# Questions for a nanobody on a copper-homeostasis lipoprotein

The target is the lipoprotein involved with copper homeostasis and adhesion from *Bergeyella zoohelcum*, possibly only one domain of it. The binder is a nanobody of 114 residues. Every structure and every effect on binding described here is computed, not measured.

Target sequence: MKKMMLPIMVTTLLAVSCSKKEEHAPISTEENSEQLVVNEWQGTYEGIVPCASCEGIKKELTMNADNSYRMVSEYLGEKEAQFDEQGNVEWDATKKFGTFKDHKDTTNVSVFRFENGSAYLVSEVGDMEIKQEYKLTKK

Starting nanobody sequence: DVQLQESGGGLVQAGGSLRLSCAASGSISSFFATGWWRQAPGKEREFVARIAYDGSTKLADSVKGRFTISIDSAENTLALQMNRLKPEDTAVYYCFADKALTYWGQGTQVTVSS

The predicted pose of the binder on its target:
């Protein structure tokens, strides 16, 4: 009985010839693609987002060339209510959504959609609803 | 990421009492603040009450002296005790949590008959 090794070897080798890029290109392409999105969106973004029980949450998001971030949130009208978060950005496959998880408290998670030069706070990756009151503008 | 579920709504006669509860995913103590808004038919949502991370409370003037907000640490729930209810308290009551952004529950109906 002939094993299907030849179809795998031949097809894989022919596909491997076409997939020489895939052996290292996916990794290199993914790293280059992530650095491109980091380069595009790095900078400092600022805005005031809604707060149900305060005057607003002033957010300052700084994104660095090394894919790290710092976010400062101030609950306006509240005494000593400023919180600092830091970590690395996790970009989704589309490179339009970033997930911001605080390294010191991983329950502090924010998701931003990056569009038209601005960052919009959204409820989850893939959220297509953009609201202007959740906009952080690049400084 | 934060899920909120209200319970305890219903029909009650004017002058009666009702206790709302809000269950949260994750620890309520990790929120900046948690509380209640309400929306009567044909009206905008209005603030009812909140309790902040430091234990401080705020209540709307229309409910001061009648409503009490609290956290049950053992059950990890937010509660709203509503006494001396009036027909104008009739509304959908929404639980909220202020954390990275504001999270909202789906609401529970409170109806106060005259």
């Amino acid at each position: 009985m002939k094993k299907m090794m030849l179809p795998i070897m031949v097809t894989t080798l022919l596909a491997v010839s076409c997939s020489k890029k895939e052996e290292h290109a996916p990794i290199s392409t993914e790293e280059n693609s992530e650095q491109l999105v980091v380069n595009e969106w790095q900078g400092t973004y600022e805005g005031i987002v809604p707060c149900a029980s305060c005057e607003g949450i002033k957010k300052e998001l700084t994104m660095n060339a090394d894919n790290s971030y710092r976010m400062v949130s101030e609950y306006l009208g509240e005494k000593e209510a400023q919180f600092d978060e830091q970590g690395n950005v996790e970009w989704d496959a589309t490179k339009k959504f970033g997930t911001f998880k605080d390294h010191k408290d991983t329950t502090n998670v924010s998701v931003f959609r990056f569009e038209n030069g601005s960052a919009y706070l959204v409820s989850e990756v893939g959220d297509m609803e953009i609201k202007q009151e959740y906009k952080l503008t690049k400084k | 990421d934060v899920q909120l579920q209200e319970s305890g709504g219903g029909l009650v006669q004017a002058g009666g009492s009702l206790r709302l509860s809000c269950a949260a995913s994750g620890s309520i103590s990790s929120f900046f603040a948690t509380g209640w808004w309400r929306q009567a038919p044909g009206k905008e949502r209005e603030f009812v009450a909140r309790i902040a991370y430091d234990g401080s409370t705020k209540l709307a003037d229309s409910v001061k002296g009648r409503f009490t907000i609290s956290i049950d640490s053992a059950e990890n729930t937010l509660a709203l005790q509503m006494n001396r209810l009036k027909p104008e308290d009739t509304a959908v009551y929404y639980c909220f949590a202020d954390k990275a952004l504001t999270y909202w529950g789906q609401g529970t109906q409170v109806t106060v008959s005259s």

Residues are numbered sequentially along each chain, not by an antibody scheme.

How does the starting design sit? In the model, its third loop, CDR3, lies along the target's loop P50 to C54. The binder's F96 rests on the target's A52 and S53, while D98 hydrogen-bonds to S53 and to the backbones of A52 and S53. T102 and the framework residues W37 and W104 also meet A52. Further along CDR3, K99 reaches the target's Y75, T107 and N108, A100 bonds through its backbone to K59, and L101 touches L121. On the other side, F32 in CDR1 covers the target's Y75, E78, A81 and F83, and R50 and K58 in CDR2 form salt bridges with E78.

Each step below tries one or two mutations on the running best, which at first is this starting design.

## F to R at position 96

What does a long, positively charged side chain do in place of the aromatic ring at position 96, in CDR3?

Prediction: the design ranks far lower, and the running best stays as it is. F96 rests on the target's A52 and S53. The model gives no trustworthy placement for R96, so its new contacts can't be read. A likely reason is that a charged side chain is a poor substitute for a greasy ring against A52.

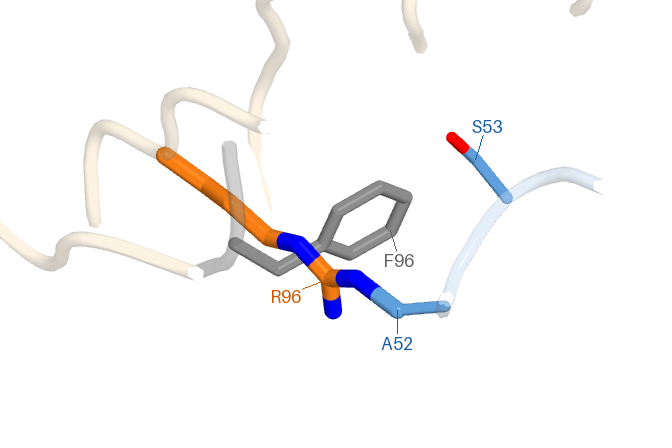
Close-up of F to R at position 96, with the old side chain gray, the new one orange and the target's A52 and S53 blue. Only one of the repeated predictions is pictured each time, with dashes for its possible hydrogen bonds; only those that persist from model to model count as bonds in the text.

## Y to L at position 53

How does the design respond when Y53, in CDR2, becomes the smaller, aliphatic L?

Prediction: no real change in affinity, so the mutation isn't carried forward. Y53 only grazes the target's K79 and E80. L53 instead settles against F83, a greasy partner, while the binder's R50 loses its hydrogen bond to the backbone of S53. The gain and the loss may roughly cancel.

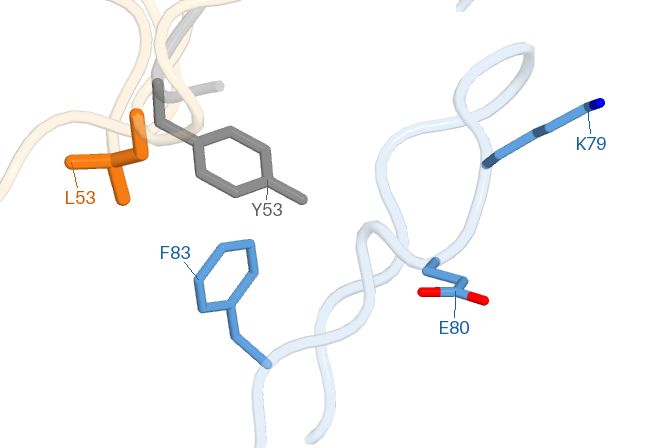
Close-up of Y to L at position 53, with the target's K79, E80 and F83.

## D to P at position 98

Can P stand in for D at position 98, in the middle of CDR3?

Prediction: affinity falls sharply, and the running best is unchanged. D98 touches the target's C51 and A52 and hydrogen-bonds to S53 and to the backbones of A52 and S53. P98 has no reliable modelled position. Its side chain can't form hydrogen bonds, which probably accounts for at least part of the drop.

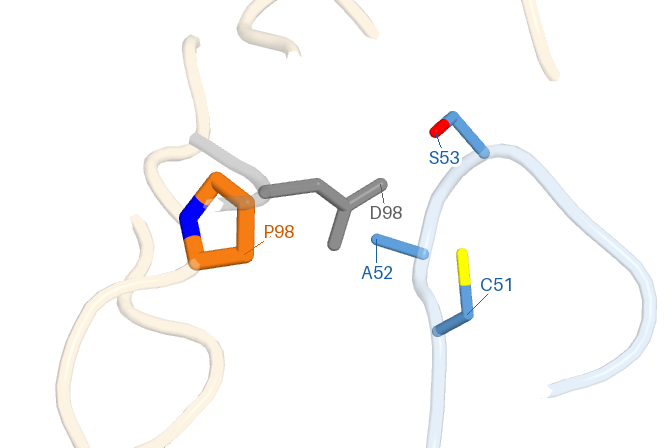
Close-up of D to P at position 98, with the target's C51, A52 and S53.

## F to S at position 32 and A to S at position 100

What follows from two mutations to S at once, one in CDR1 and one in CDR3?

Prediction: the pair ranks lower, and neither mutation is kept. F32 covers the target's Y75, E78, A81 and F83, whereas S32 keeps only Y75. At position 100, the backbone hydrogen bond to K59 disappears, leaving light contact with K59, V109, S110 and L121. R50 also loses its bond to the backbone of S53. The small, polar S32 plausibly covers too little, but this step can't divide the blame.

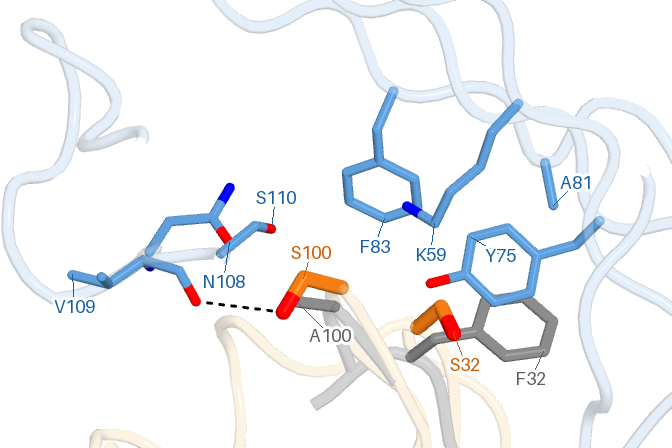
Close-up of A to S at position 100 and F to S at position 32, with the target's K59, Y75, A81, F83, N108, V109 and S110.

## A to P at position 33 and F to Y at position 96

Position 96 gets another aromatic residue, this time with a hydroxyl, while A33 in CDR1 becomes P. Where does the pair rank?

Prediction: far lower, so the running best stands. The contacts at the mutated positions don't explain it. Y96 keeps the target's A52 and S53 and adds a hydrogen bond to S53, and P33 touches Y75, where A33 only brushed S53. The visible loss is next door, where F32 gives up Y75, E78 and A81. The rigid P33 may disturb CDR1, but the two mutations aren't separated.

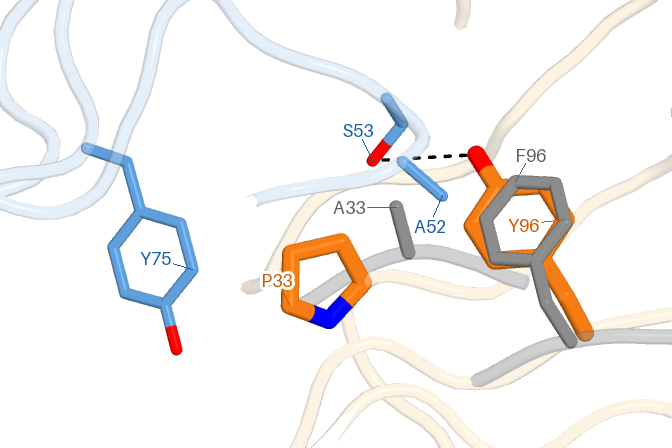
Close-up of F to Y at position 96 and A to P at position 33, with the target's A52, S53 and Y75.

## T to S at position 102

Does it matter if T102, near the end of CDR3, loses one methyl group and becomes S?

Prediction: it does, and affinity rises. S102 is carried forward into a new running best. Its own contacts look the same as before: it touches the target's A52 and hydrogen-bonds to that residue's backbone. The listed difference lies elsewhere, as the binder's R50 gains a hydrogen bond to S53. The smaller side chain may let the neighbourhood settle better, though the contacts only hint at this.

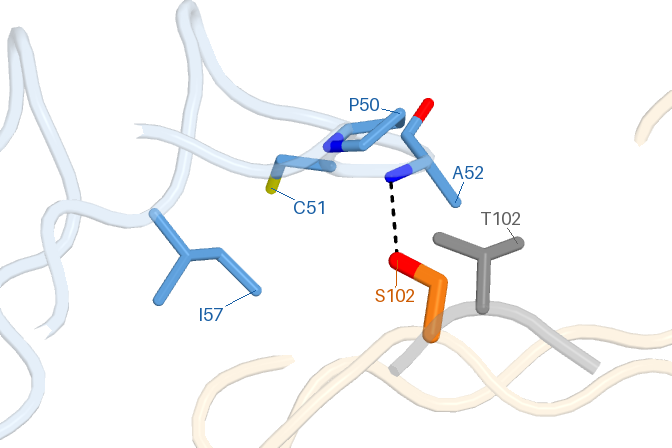
Close-up of T to S at position 102, with the target's P50, C51, A52 and I57.

## A to Q at position 100

What does a longer, polar side chain bring to position 100 in CDR3?

Prediction: the design ranks higher, and Q100 joins S102 in the running best. The backbone hydrogen bond to the target's K59 is there before and after. What Q100 adds is side-chain contact with N108, another polar residue. The extra length probably helps by reaching a part of the target that A100 leaves uncovered.

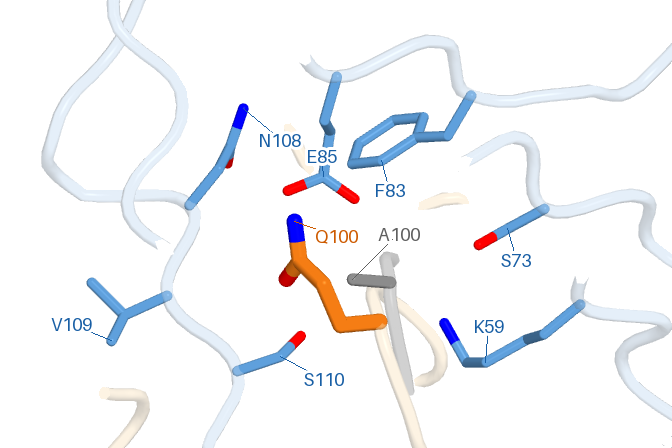
Close-up of A to Q at position 100, with the target's K59, S73, F83, E85, N108, V109 and S110.

## K to R at position 58 and L to M at position 101

Two mutations that preserve general character, charge in CDR2 and greasiness in CDR3, go in together. What is their joint effect?

Prediction: affinity rises again, and both R58 and M101 are carried forward. In the running best of this step, K58 no longer holds a steady contact, while R58 hydrogen-bonds to the backbone of the target's S53. M101 keeps L121 and also reaches Y134. Long, flexible M may simply cover more greasy surface, but this step alone can't say which mutation matters.

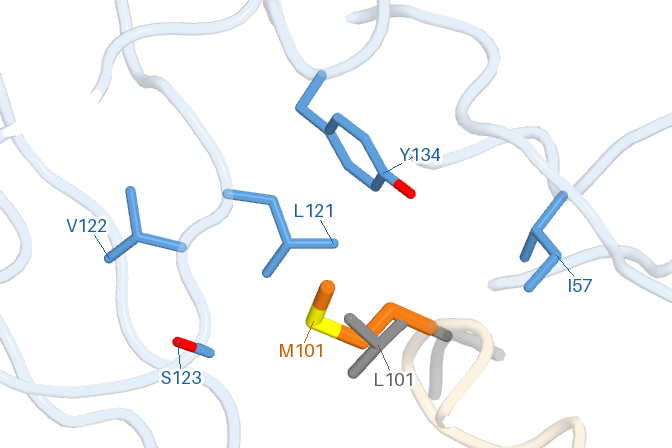
Close-up of L to M at position 101, with the target's I57, L121, V122, S123 and Y134.

## F to I at position 32

Is a greasy side chain enough at position 32, or does the ring count?

Prediction: the design ranks lower with I32, and F32 stays. I32 still touches the target's Y75 and A81 and gains F83, but it leaves E78. Elsewhere, D54 gains a salt bridge with K79, while R50 loses both hydrogen bonds to S53 and D98 loses C51. Losing the flat aromatic surface is a plausible cause, alongside those losses around S53.

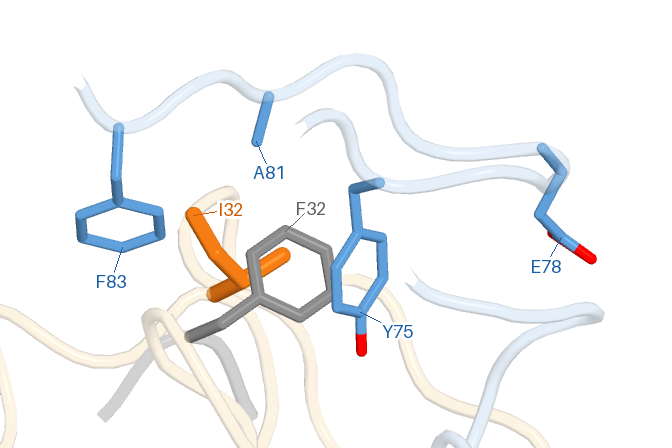
Close-up of F to I at position 32, with the target's Y75, E78, A81 and F83.

## A to Y at position 33 and R to Y at position 58

How do two new aromatic residues fare, one in CDR1 and one in CDR2?

Prediction: affinity falls, and neither is kept. Y33 looks productive by itself, touching the target's S53 and E78 and hydrogen-bonding to E78. Y58, however, has no steady contact where R58 bonds to the backbone of S53. R50 and K99 each lose a hydrogen bond as well, to S53 and to the backbone of T107. Bulky Y33 may crowd its neighbours, but the pair leaves this open.

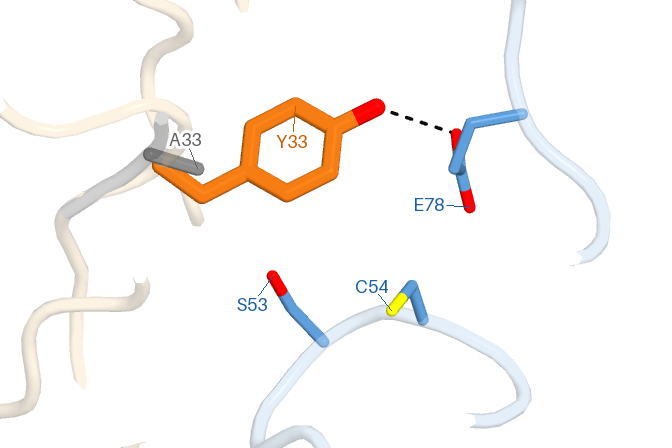
Close-up of A to Y at position 33, with the target's S53, C54 and E78.

## R to K at position 58

What if R58 alone returns to K, the residue of the starting design?

Prediction: the ranking barely moves, and R58 remains in the running best. K58 loses the hydrogen bond to the backbone of the target's S53 and finds no steady replacement. Both residues carry a positive charge, and that bond seems to be worth little here. By inference, most of the earlier gain from the paired mutations belongs to M101.

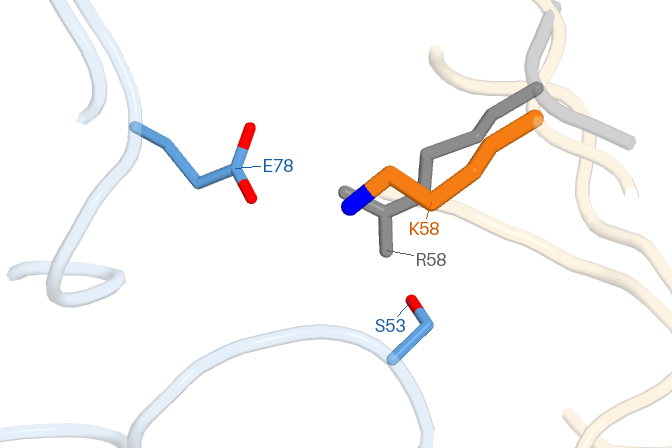
Close-up of R to K at position 58, with the target's S53 and E78.

## R to V at position 50

R50, in CDR2, becomes short, uncharged V. What does that cost or gain?

Prediction: about the same affinity, with R50 kept. This is surprising on contacts alone, since R50 has a salt bridge with the target's E78 and hydrogen bonds to S53 and its backbone, and V50 merely brushes S53. F32 picks up C54 and K79, and A52 of the binder also meets K79. These may compensate, but the contacts don't settle it.

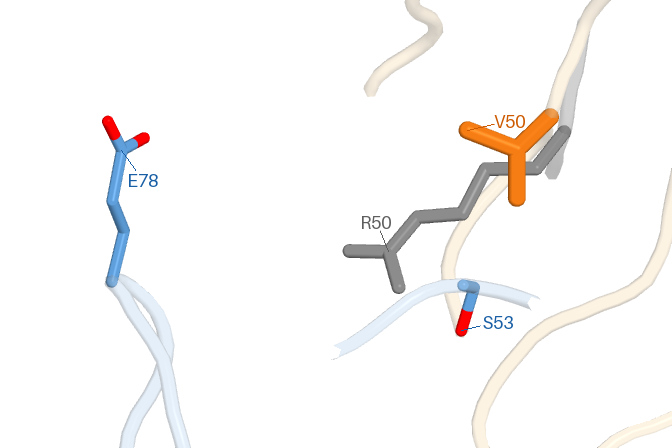
Close-up of R to V at position 50, with the target's S53 and E78.

## D to N at position 98 and M to Q at position 101

What happens when D98 loses its charge and M101 becomes polar in the same step?

Prediction: the design drops far down the ranking, and the running best holds. N98 keeps its hydrogen bond to the target's S53 and gains Y75, but loses C51, A52 and both backbone hydrogen bonds. Q101 keeps L121 and loses Y134. R50 also lets go of S53. The uncharged N98 may bond more weakly, yet the shares of the two mutations remain unknown.

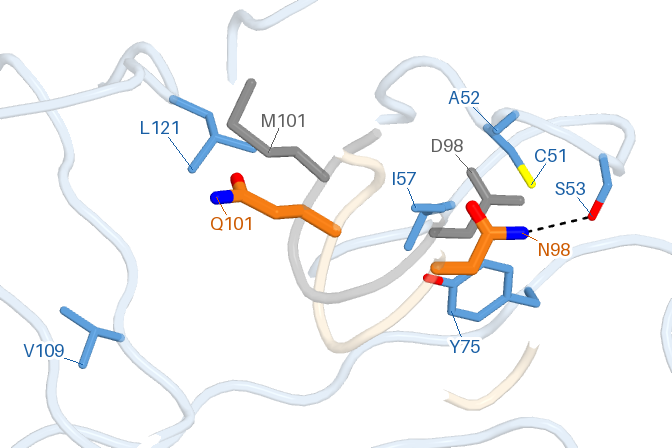
Close-up of D to N at position 98 and M to Q at position 101, with the target's C51, A52, S53, I57, Y75, V109 and L121.

## D to Y at position 98

Could a large aromatic residue do the work of D98?

Prediction: no, affinity falls steeply and D98 stays. Y98 actually touches more of the target, namely C51, A52, S53 and Y75, with hydrogen bonds to S53 and E78. Missing are the bonds to the backbones of A52 and S53, along with R50's hydrogen bonds to S53 and Q100's to E85. Extra surface apparently doesn't repay the lost charge and bonds.

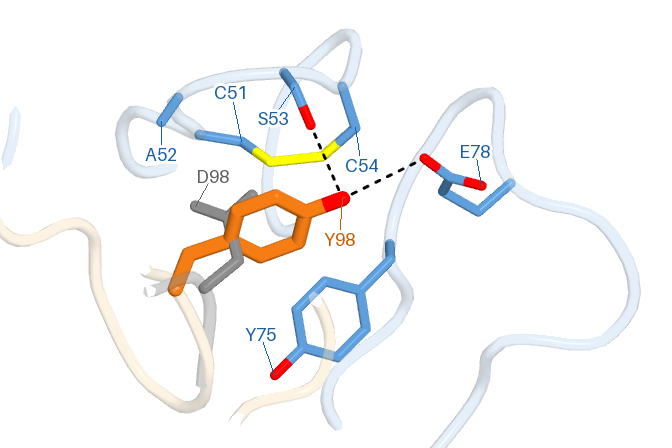
Close-up of D to Y at position 98, with the target's C51, A52, S53, C54, Y75 and E78.

## F to Y at position 32 and Q to A at position 100

How does a hydroxyl on the CDR1 ring combine with a shortened side chain at position 100?

Prediction: the pair ranks lower, and neither mutation is carried forward. Y32 keeps the target's Y75, E78 and A81 and adds a hydrogen bond to E78. A100 retains only the backbone bond to K59, giving up Q100's contacts with E85 and N108. R50 loses its hydrogen bonds to S53 too. The shorter A100 is a likely contributor, while the effect of Y32 is unclear.

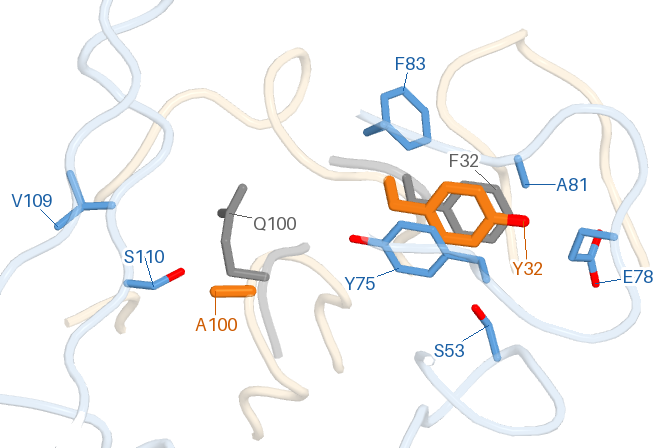
Close-up of Q to A at position 100 and F to Y at position 32, with the target's S53, Y75, E78, A81, F83, V109 and S110.

## Q to A at position 100

And if Q100 alone goes back to A?

Prediction: affinity falls, so Q100 stays. The backbone hydrogen bond to the target's K59 survives, but the side chain's hydrogen bond to E85 and its contacts with E85 and N108 vanish. A's side chain is too short and nonpolar to replace them, which fits the earlier rise when Q100 came in.

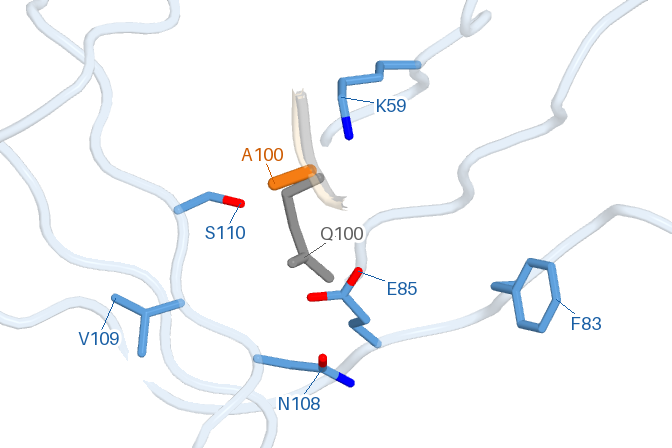
Close-up of Q to A at position 100, with the target's K59, F83, E85, N108, V109 and S110.

## D to N at position 98 and S to P at position 102

N98 appears again, now beside P at position 102. Where does this pair land?

Prediction: lower than the running best, which keeps D98 and S102. N98 holds on to the target's C51, A52 and S53 but loses the hydrogen bond to the backbone of S53. P102 swaps A52 for P50 and Y134, and its side chain can't replace S102's hydrogen bond. R50 loses its bonds to S53 as well. The pair doesn't show which mutation costs more.

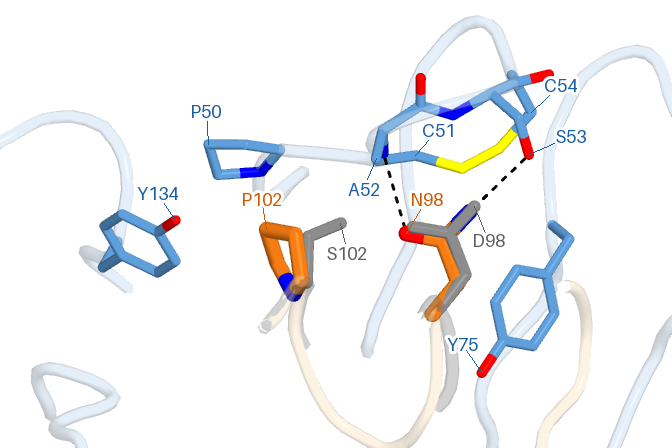
Close-up of D to N at position 98 and S to P at position 102, with the target's P50, C51, A52, S53, C54, Y75 and Y134.

## The final design

Which design comes out on top? It is the running best carrying R58, Q100, M101 and S102, and it is predicted to rank far higher than the starting design.

Final nanobody sequence: DVQLQESGGGLVQAGGSLRLSCAASGSISSFFATGWWRQAPGKEREFVARIAYDGSTRLADSVKGRFTISIDSAENTLALQMNRLKPEDTAVYYCFADKQMSYWGQGTQVTVSS

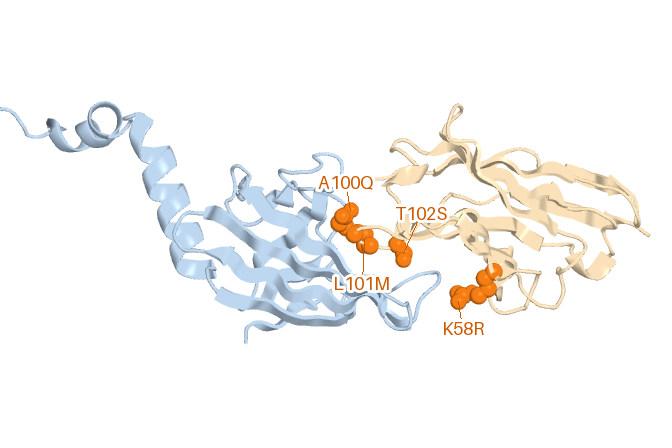
The whole final complex, with the target pale blue, the binder pale orange and the side chains that differ from the start as orange spheres.

## What does this target want from a binder?

The predictions favor a CDR3 that fits closely along the target's A52 and S53. Position 98 wants D: P and Y each rank far lower alone, and N ranks lower in both of its pairs. Position 96 favors F over R, while Y remains unresolved because it arrived with P33. Position 102 favors small S over T; P was tried only alongside N98.

Further along, position 100 favors a side chain long and polar enough to reach E85 and N108, as the Q and A swaps show in both directions. Position 101 appears to favor long, greasy M, an inference from the near-neutral return of R58 to K.

In CDR1, position 32 favors the aromatic F against Y75, E78 and A81. I ranks lower alone; S and Y do so only in pairs. A33 is best left small for now, since P and Y there appear only in lower-ranking pairs.

CDR2 seems more forgiving: L53, V50 and K58 each leave the ranking about where it was. What to avoid, then, is R at position 96, losing D98, and judging a mutation by its number of contacts, since Y98 gains several and still ranks far lower.